# Fitting a nanobody to a DUF1476 protein

A phenylalanine sits in a loop beside the helices of our target, a DUF1476 domain-containing protein from Alphaproteobacteria. The starting nanobody rests against this ring and the neighbouring helical surface. All structures and binding outcomes here are computed, by building models of the interface and scoring them, rather than measured.

Target: MSTFDDRESAYENKFVHDEELRFKATARRNKLLGIWASEKLGFSGEKVDEYAKAVVVSDFEEPGDEDVIRKVMADLNAANTNVSETELREKLVALMGEAIQQIESGSK

Starting binder: EVQLVESGGGLVQPGRSLTLSCAASGFTITGYVMGWYRQAPGKQRELVAAILDGNITYADSVKGRFTISRDNAKNSIYLQMNSLRPEDTALYYCAALSFETMPLYWGQGTQVTVSS

This is the structural model for those sequences.
Amino acid sequence: MSTFDDRESAYENKFVHDEELRFKATARRNKLLGIWASEKLGFSGEKVDEYAKAVVVSDFEEPGDEDVIRKVMADLNAANTNVSETELREKLVALMGEAIQQIESGSK
Amino acid sequence: EVQLVESGGGLVQPGRSLTLSCAASGFTITGYVMGWYRQAPGKQRELVAAILDGNITYADSVKGRFTISRDNAKNSIYLQMNSLRPEDTALYYCAALSFETMPLYWGQGTQVTVSS
Repeated sequence: MSTFDDRESAYENKFVHDEELRFKATARRNKLLGIWASEKLGFSGEKVDEYAKAVVVSDFEEPGDEDVIRKVMADLNAANTNVSETELREKLVALMGEAIQQIESGSK
Repeated sequence: EVQLVESGGGLVQPGRSLTLSCAASGFTITGYVMGWYRQAPGKQRELVAAILDGNITYADSVKGRFTISRDNAKNSIYLQMNSLRPEDTALYYCAALSFETMPLYWGQGTQVTVSS
């Protein structure tokens, strides 16, 4: 049996597929985060959509989450929402799971 | 059939400029996150610039030198690259990600080589 399916080869193939899944999932997660944060900011209607778009574009690099965290925390703090960075980071983890589930179930 | 077709790459000297174009067909770019990514040999693909409606972001390494723009009438995006450096040498890809759904599309890429 060839060891060419070893860790390096498997990692490269997994990295390519994981990269696209991570790209899609991160964009979807950031959309969901924008919607969630819009509620805290008191936005409604098209302002929710506009804010979510800004959040998605703010963190388009993989895998860094710090740009999106910085943006959303700044907005939440400016609005005196009392949302902590810890709460935001916990929400990000939950929303990543949700985003991945939506991508996997929504591949129609 | 969805296609993204990049053009405008080439060999240029440091300090010069190039304009990349990406023409989309099979969908309307309105409502998509449109972007430019680049990949040098042996390196990971990295964001260069992205645009969604009125929102634009740039990688720190290209801010002030590169400008992304969109022409809805031509269903195209562009990347104006000024003050090119050898480090900008890469295969440049156009990408489209639907904001409302999940399809992610990539072009074939156009090579930019910056060398003396």

Numbering runs sequentially along each chain, without an antibody scheme. The target's loop phenylalanine, Phe60, meets binder Val33, Leu47 and Ala50. Of the binder's recognition loops, CDR2 covers target Lys53, Ala54 and Val57, while CDR3 spans the helices bearing target Lys31 and Val56.

## Variant 1

The substitution is leucine 52 to glutamate, in CDR2, where the leucine lies against target Lys53 and Val57. Against the target, this makes for a far worse predicted binder. No reliable pose emerges. A nearby lysine does not guarantee a salt bridge, and a charged group probably suits this greasy contact poorly.

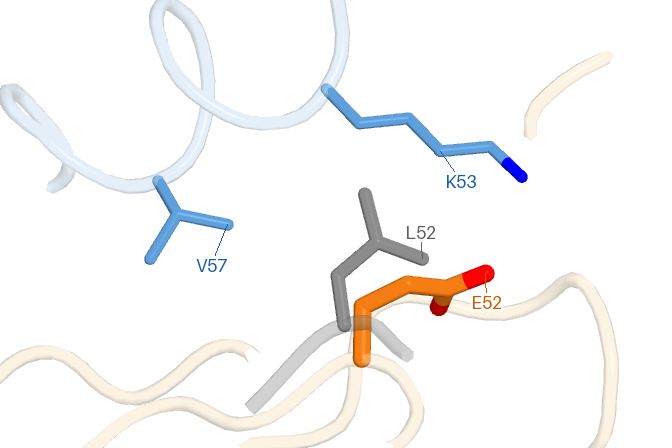
Leucine 52 to glutamate, laid onto the earlier design's pose, with the old side chain gray, the new one orange, and target Lys53 and Val57 blue. These views use one predicted model apiece and draw its polar contacts as dashes; the text goes by what most predictions agree on, which may be fewer bonds.

## Variant 2

Leucine 52 to arginine comes with aspartate 53 to tyrosine. Both original residues touch target Lys53, the aspartate through a salt bridge. If these are applied, binding is expected to drop sharply. The binder cannot be placed with confidence. Losing the bridge while bringing a positive charge toward the lysine is a plausible cause.

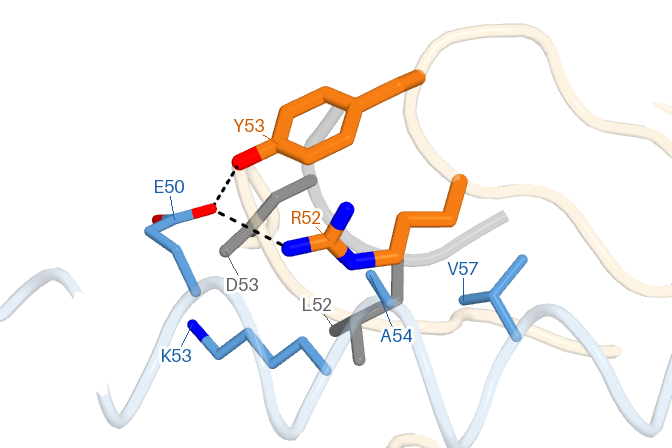
Leucine 52 to arginine and aspartate 53 to tyrosine, with target Glu50, Lys53, Ala54 and Val57.

## Variant 3

In CDR3, glutamate 100 to arginine accompanies proline 103 to glutamate. Binder Glu100 forms a salt bridge with target Lys31 and a backbone hydrogen bond to Arg28, but sits near the like-charged Asp49. The proline has no stable contact. From what the model says, the pair likely enhances binding, and it becomes the best design so far.

Binder Glu103 forms a salt bridge with target Lys108, while binder Arg100 and Thr101 make backbone hydrogen bonds to target Lys31 and Arg28, respectively. The new bridge, relief of repulsion, or both may be responsible.

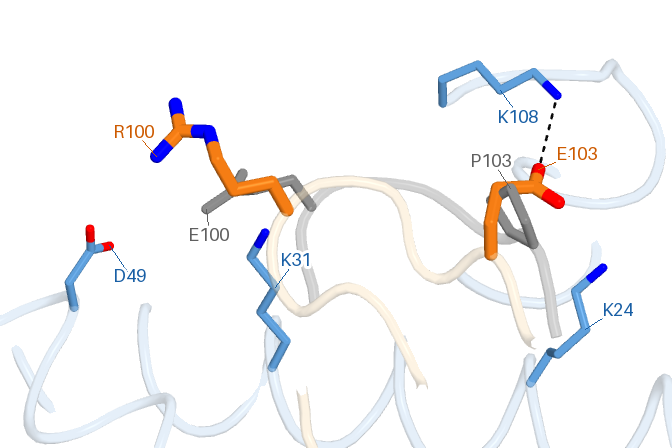
Glutamate 100 to arginine and proline 103 to glutamate, with target Lys24, Lys31, Asp49 and Lys108.

## Variant 4

Threonine 101 to aspartate and glutamate 103 to tryptophan alter the partners of target Arg28 and Lys108. Were the binder to take these on, the predicted result would be a loss of binding. The backbone bond survives, but the tryptophan only leans on the lysine, with no charge to pair with it. That may explain the decline, although binder Thr57 and Asp60 also lose contacts.

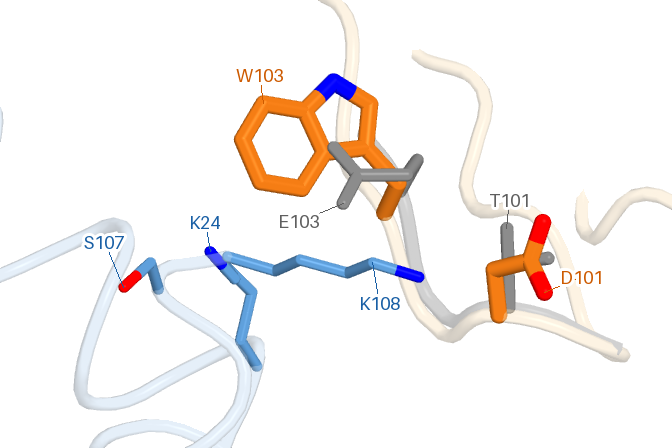
Threonine 101 to aspartate and glutamate 103 to tryptophan, with target Lys24, Ser107 and Lys108.

## Variant 5

Leucine 52 to aspartate revisits the contact with target Lys53 and Val57. Predicted binding is down against the best design so far. The aspartate still touches the valine but loses the lysine, and several other contacts shift. As with glutamate, an acid seems a poor replacement for leucine's hydrocarbon surface.

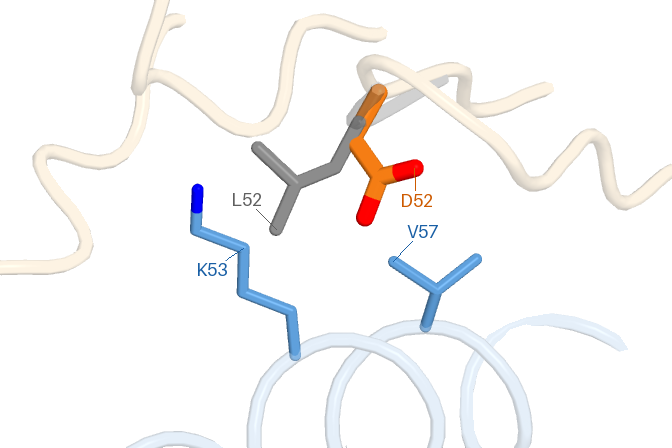
Leucine 52 to aspartate, with target Lys53 and Val57.

## Variant 6

Threonine 57 to tryptophan enlarges a CDR2 residue that touches the target's own Val57. This variant and the best design so far are predicted to bind about equally, so threonine stays. The ring keeps that contact and reaches target Asp59, Phe60 and Glu61. Contacts elsewhere come and go, including a lost bond from binder Thr101 to target Arg28, so gains and losses may cancel.

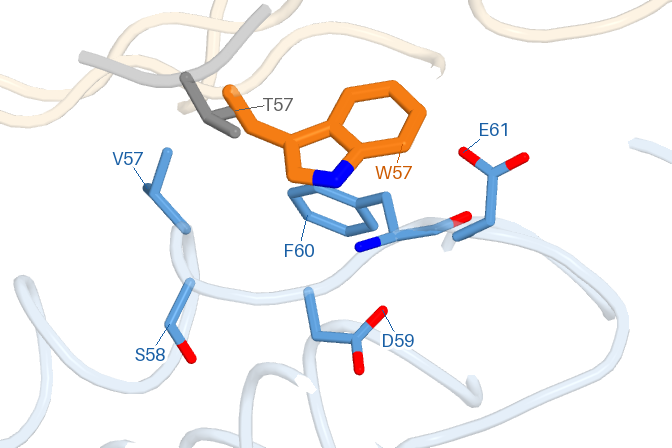
Threonine 57 to tryptophan, with target Val57 through Glu61.

## Variant 7

Leucine 52 to phenylalanine is paired with alanine 59 to arginine. The leucine meets target Lys53 and Val57, while the alanine only grazes Glu61. Together they make for a worse binder in the model. The phenylalanine retains both of leucine's partners and the arginine finds none. Binder Leu47 loses target Glu61, among other shifts, but the contacts offer no clear explanation.

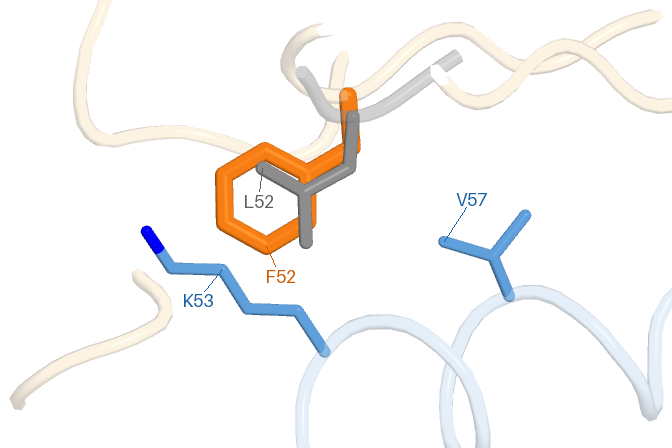
Leucine 52 to phenylalanine, with target Lys53 and Val57.

## Variant 8

Threonine 57 to tyrosine again changes a neighbour of target Val57. If it is applied, binding is predicted to go down. The tyrosine touches target Ser58 and Phe60 but leaves the valine, and binder Leu47 and Asp60 lose target Glu61. Tryptophan keeps the valine contact, which may be why it is better tolerated.

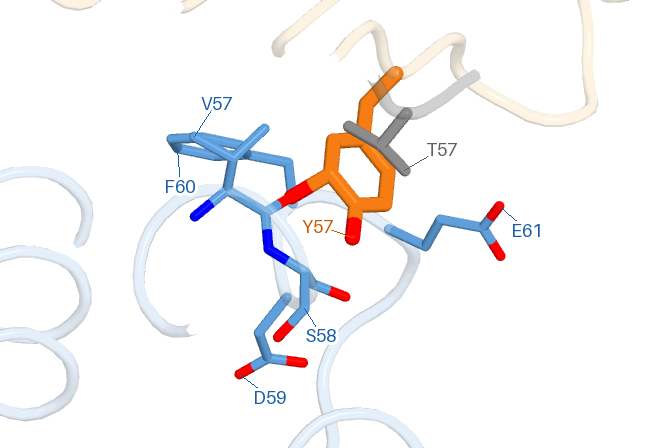
Threonine 57 to tyrosine, with target Val57 through Glu61.

## Variant 9

Phenylalanine 99 to valine changes a CDR3 residue lying among target Lys31, Ala52, Lys53 and Val56. By the model's account, this likely diminishes binding greatly. No dependable pose results. Valine is probably too short to fill the space between the helices, so being hydrophobic is not enough.

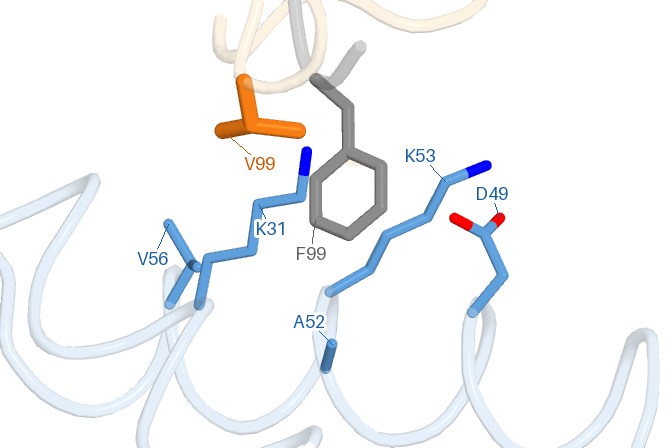
Phenylalanine 99 to valine, with target Lys31, Ala52, Lys53 and Val56.

## Variant 10

Tyrosine 58 to asparagine joins leucine 104 to glutamate. The CDR2 tyrosine brushes target Glu61, and the CDR3 leucine rests on Glu20, Phe23 and Lys24. Were the binder to adopt both, the expected result would be a large loss of binding.

The asparagine remains peripheral. The glutamate gains a salt bridge to target Lys24, but loses Phe23 and approaches the negative Glu20. Repulsion and lost packing plausibly outweigh the bridge.

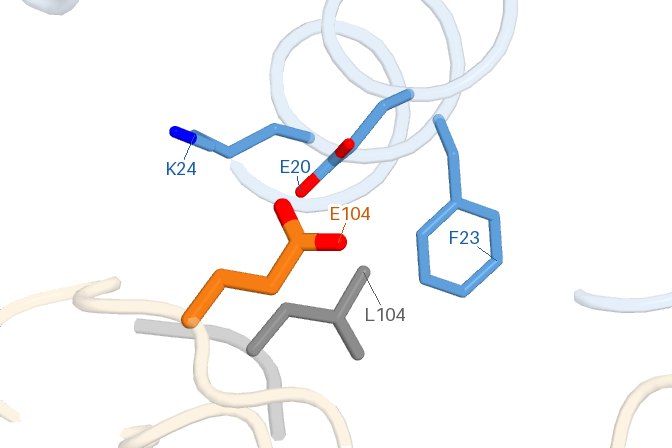
Leucine 104 to glutamate, with target Glu20, Phe23 and Lys24.

## Variant 11

Leucine 97 to glycine removes a CDR3 side chain that only skims target Ala27 and Phe60. Computed binding is far below that of the best design so far, and the pose is uncertain. Such light contacts do not explain this. The leucine may support the loop's shape, which flexible glycine could loosen.

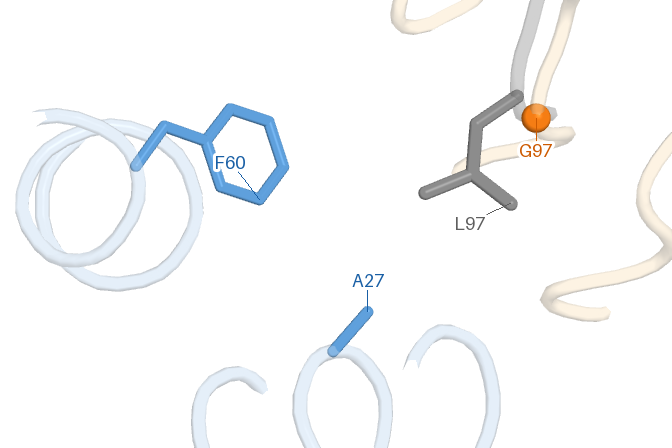
Leucine 97 to glycine, with target Ala27 and Phe60.

## Variant 12

Asparagine 55 to tyrosine comes with phenylalanine 99 to leucine. The CDR2 asparagine touches target Ala54 and Val57, and the phenylalanine sits between the helices. Set against the best design so far, the variant is predicted to bind much more weakly.

The tyrosine keeps both partners, but the leucine holds only target Val56, and the backbone bonds to target Lys31 disappear. This again suggests that a smaller side chain cannot replace the ring.

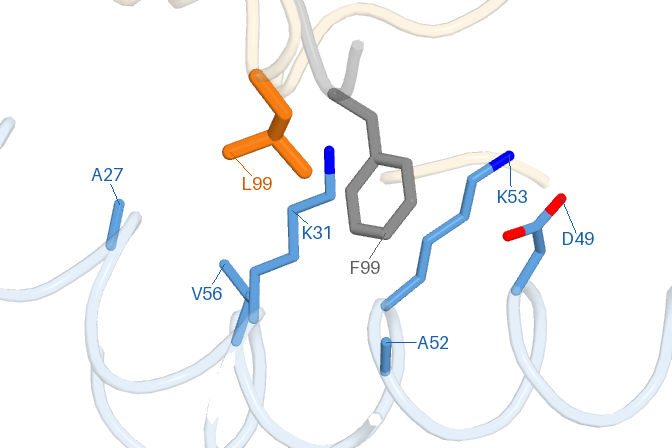
Phenylalanine 99 to leucine, with target Lys31, Ala52, Lys53 and Val56.

## Variant 13

Threonine 57 to valine and glutamate 103 to aspartate alter the partners of target Val57 and Lys108. They make for a better predicted binder, and both are carried forward.

The aspartate preserves the salt bridge. The new valine touches target Val57 and Glu61, although binder Leu47 and Asp60 lose their contacts with that glutamate. Exchanging threonine's hydroxyl for a methyl may suit its nonpolar neighbour, but neither substitution can be credited alone.

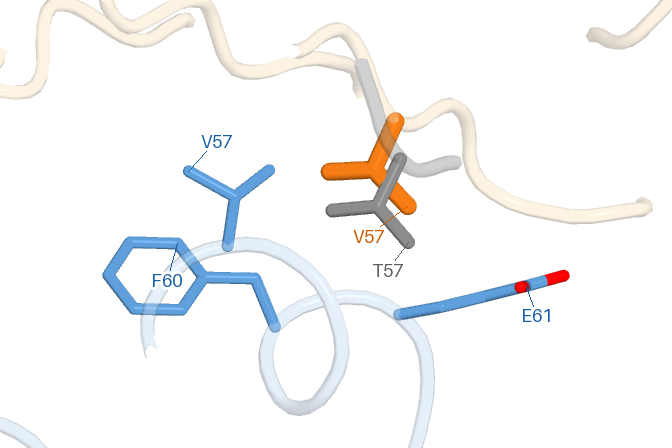
Threonine 57 to valine, with target Val57, Phe60 and Glu61.

## Variant 14

Valine 57 to threonine is combined with methionine 102 to leucine. The valine meets target Val57 and Glu61, while the CDR3 methionine lies along Ala27, Arg28 and Lys31. If both are applied, modelled binding falls steeply. The threonine keeps only target Val57, the leucine keeps only Arg28, and binder Thr101 loses its backbone bond. Thinner packing at both positions probably contributes.

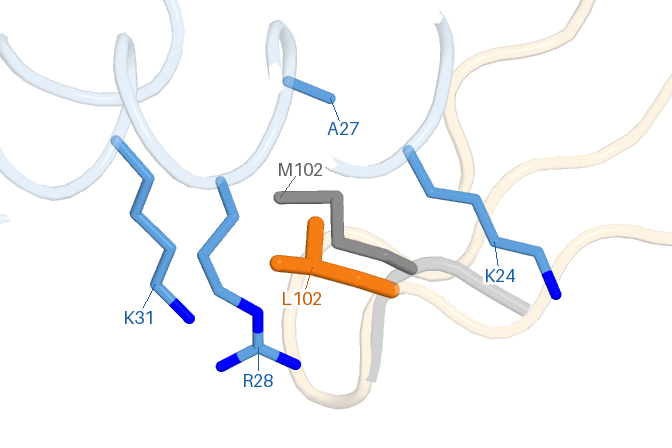
Methionine 102 to leucine, with target Lys24, Ala27, Arg28 and Lys31.

## Variant 15

Isoleucine 56 to leucine accompanies phenylalanine 99 to glutamate. The CDR2 isoleucine scarcely reaches target Val57, whereas the phenylalanine contacts Lys31, Ala52, Lys53 and Val56. The model says this pair likely weakens binding severely, and it gives no trustworthy pose. Despite the flanking lysines, the space around binder position 99 seems to favor nonpolar bulk over charge.

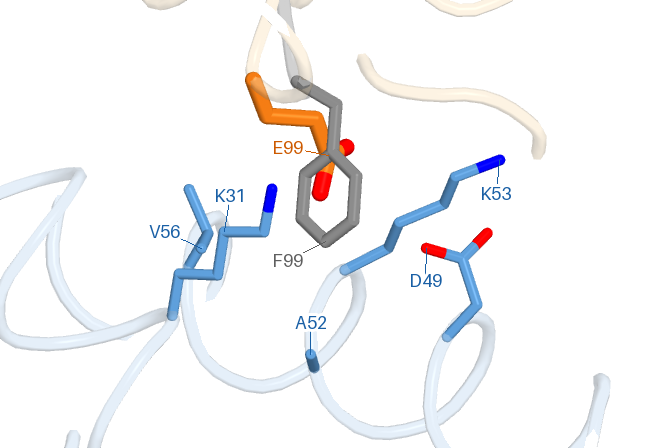
Phenylalanine 99 to glutamate, with target Lys31, Asp49, Ala52, Lys53 and Val56.

## Variant 16

Methionine 102 to phenylalanine changes the residue covering target Ala27, Arg28 and Lys31. Were the binder to take this on, the predicted result would be improved binding, so it is kept. The ring touches the same residues, while binder Arg100 loses its backbone bond to target Lys31. The contacts alone do not explain the gain, but a broad, rigid ring may fit this surface more snugly than flexible methionine.

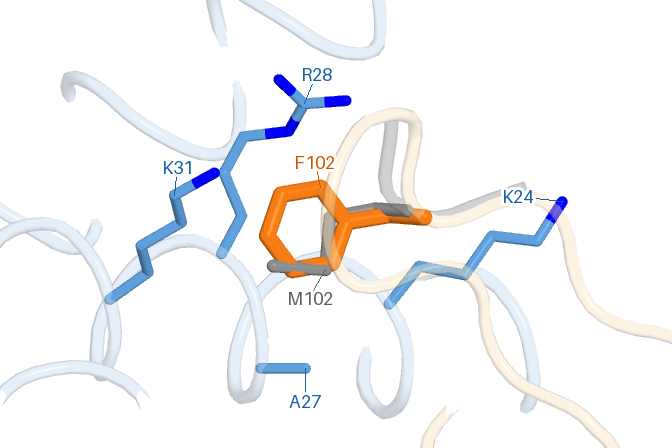
Methionine 102 to phenylalanine, with target Lys24, Ala27, Arg28 and Lys31.

## Variant 17

Leucine 52 to tryptophan is paired with phenylalanine 102 to serine. The leucine touches target Lys53 and Val57, and the phenylalanine covers Ala27, Arg28 and Lys31. Compared with the best design so far, this variant is computed to bind far more weakly.

The tryptophan retains only target Val57, the serine retains only Arg28, and binder Asn55 loses its contacts. Gains elsewhere, including a salt bridge from binder Arg45 to target Glu19, apparently cannot repay the lost packing.

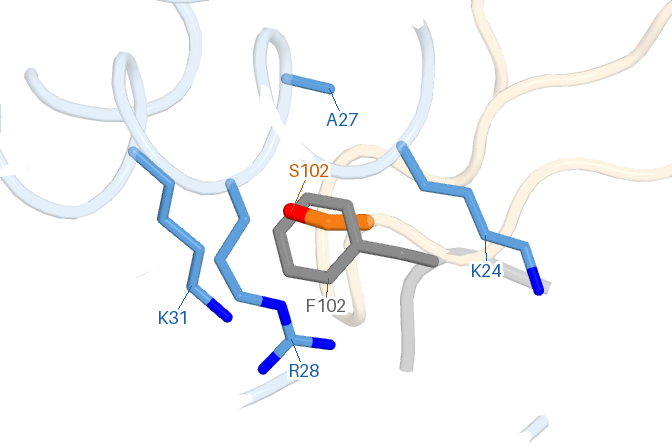
Phenylalanine 102 to serine, with target Lys24, Ala27, Arg28 and Lys31.

## What the predictions favor

The best design overall is variant 16. Relative to the start, it carries threonine 57 to valine, glutamate 100 to arginine, methionine 102 to phenylalanine and proline 103 to aspartate. Its predicted binding is far better, and its interface is modelled with confidence.

Final binder: EVQLVESGGGLVQPGRSLTLSCAASGFTITGYVMGWYRQAPGKQRELVAAILDGNIVYADSVKGRFTISRDNAKNSIYLQMNSLRPEDTALYYCAALSFRTFDLYWGQGTQVTVSS

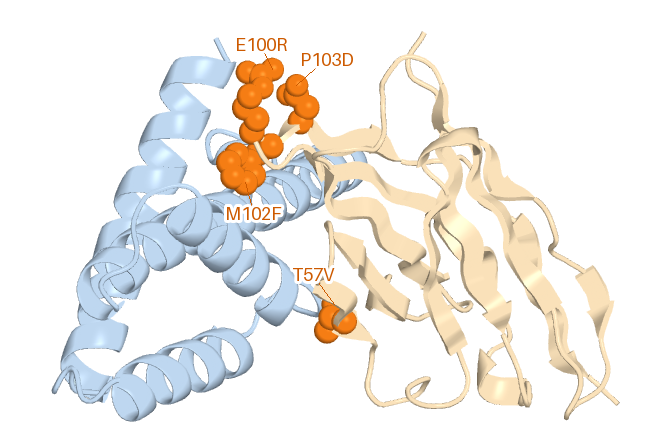
The final complex, with the target pale blue, the binder pale orange, and side chains that differ from the start as orange spheres.

The predictions favor well-fitted nonpolar side chains, even beside the target's lysines and arginine, whose long hydrocarbon stems offer packing surfaces. In the binder's CDR3, that means aromatic Phe99 and Phe102, Leu104 against target Phe23, and Leu97 as a possible loop support. In CDR2, they favor Leu52 over every replacement tried, and a residue at position 57, such as valine, that stays against target Val57. Binder Val33 and Leu47 cover target Phe60, though neither is varied here.

The favored charges are binder Asp53 beside target Lys53, an acid at binder position 103 for target Lys108, and arginine in place of glutamate at binder position 100, although this evidence comes from paired substitutions. The predictions argue against shrinking the aromatic rings, putting glycine at binder position 97, or replacing a nonpolar contact with an acid simply because a lysine is nearby.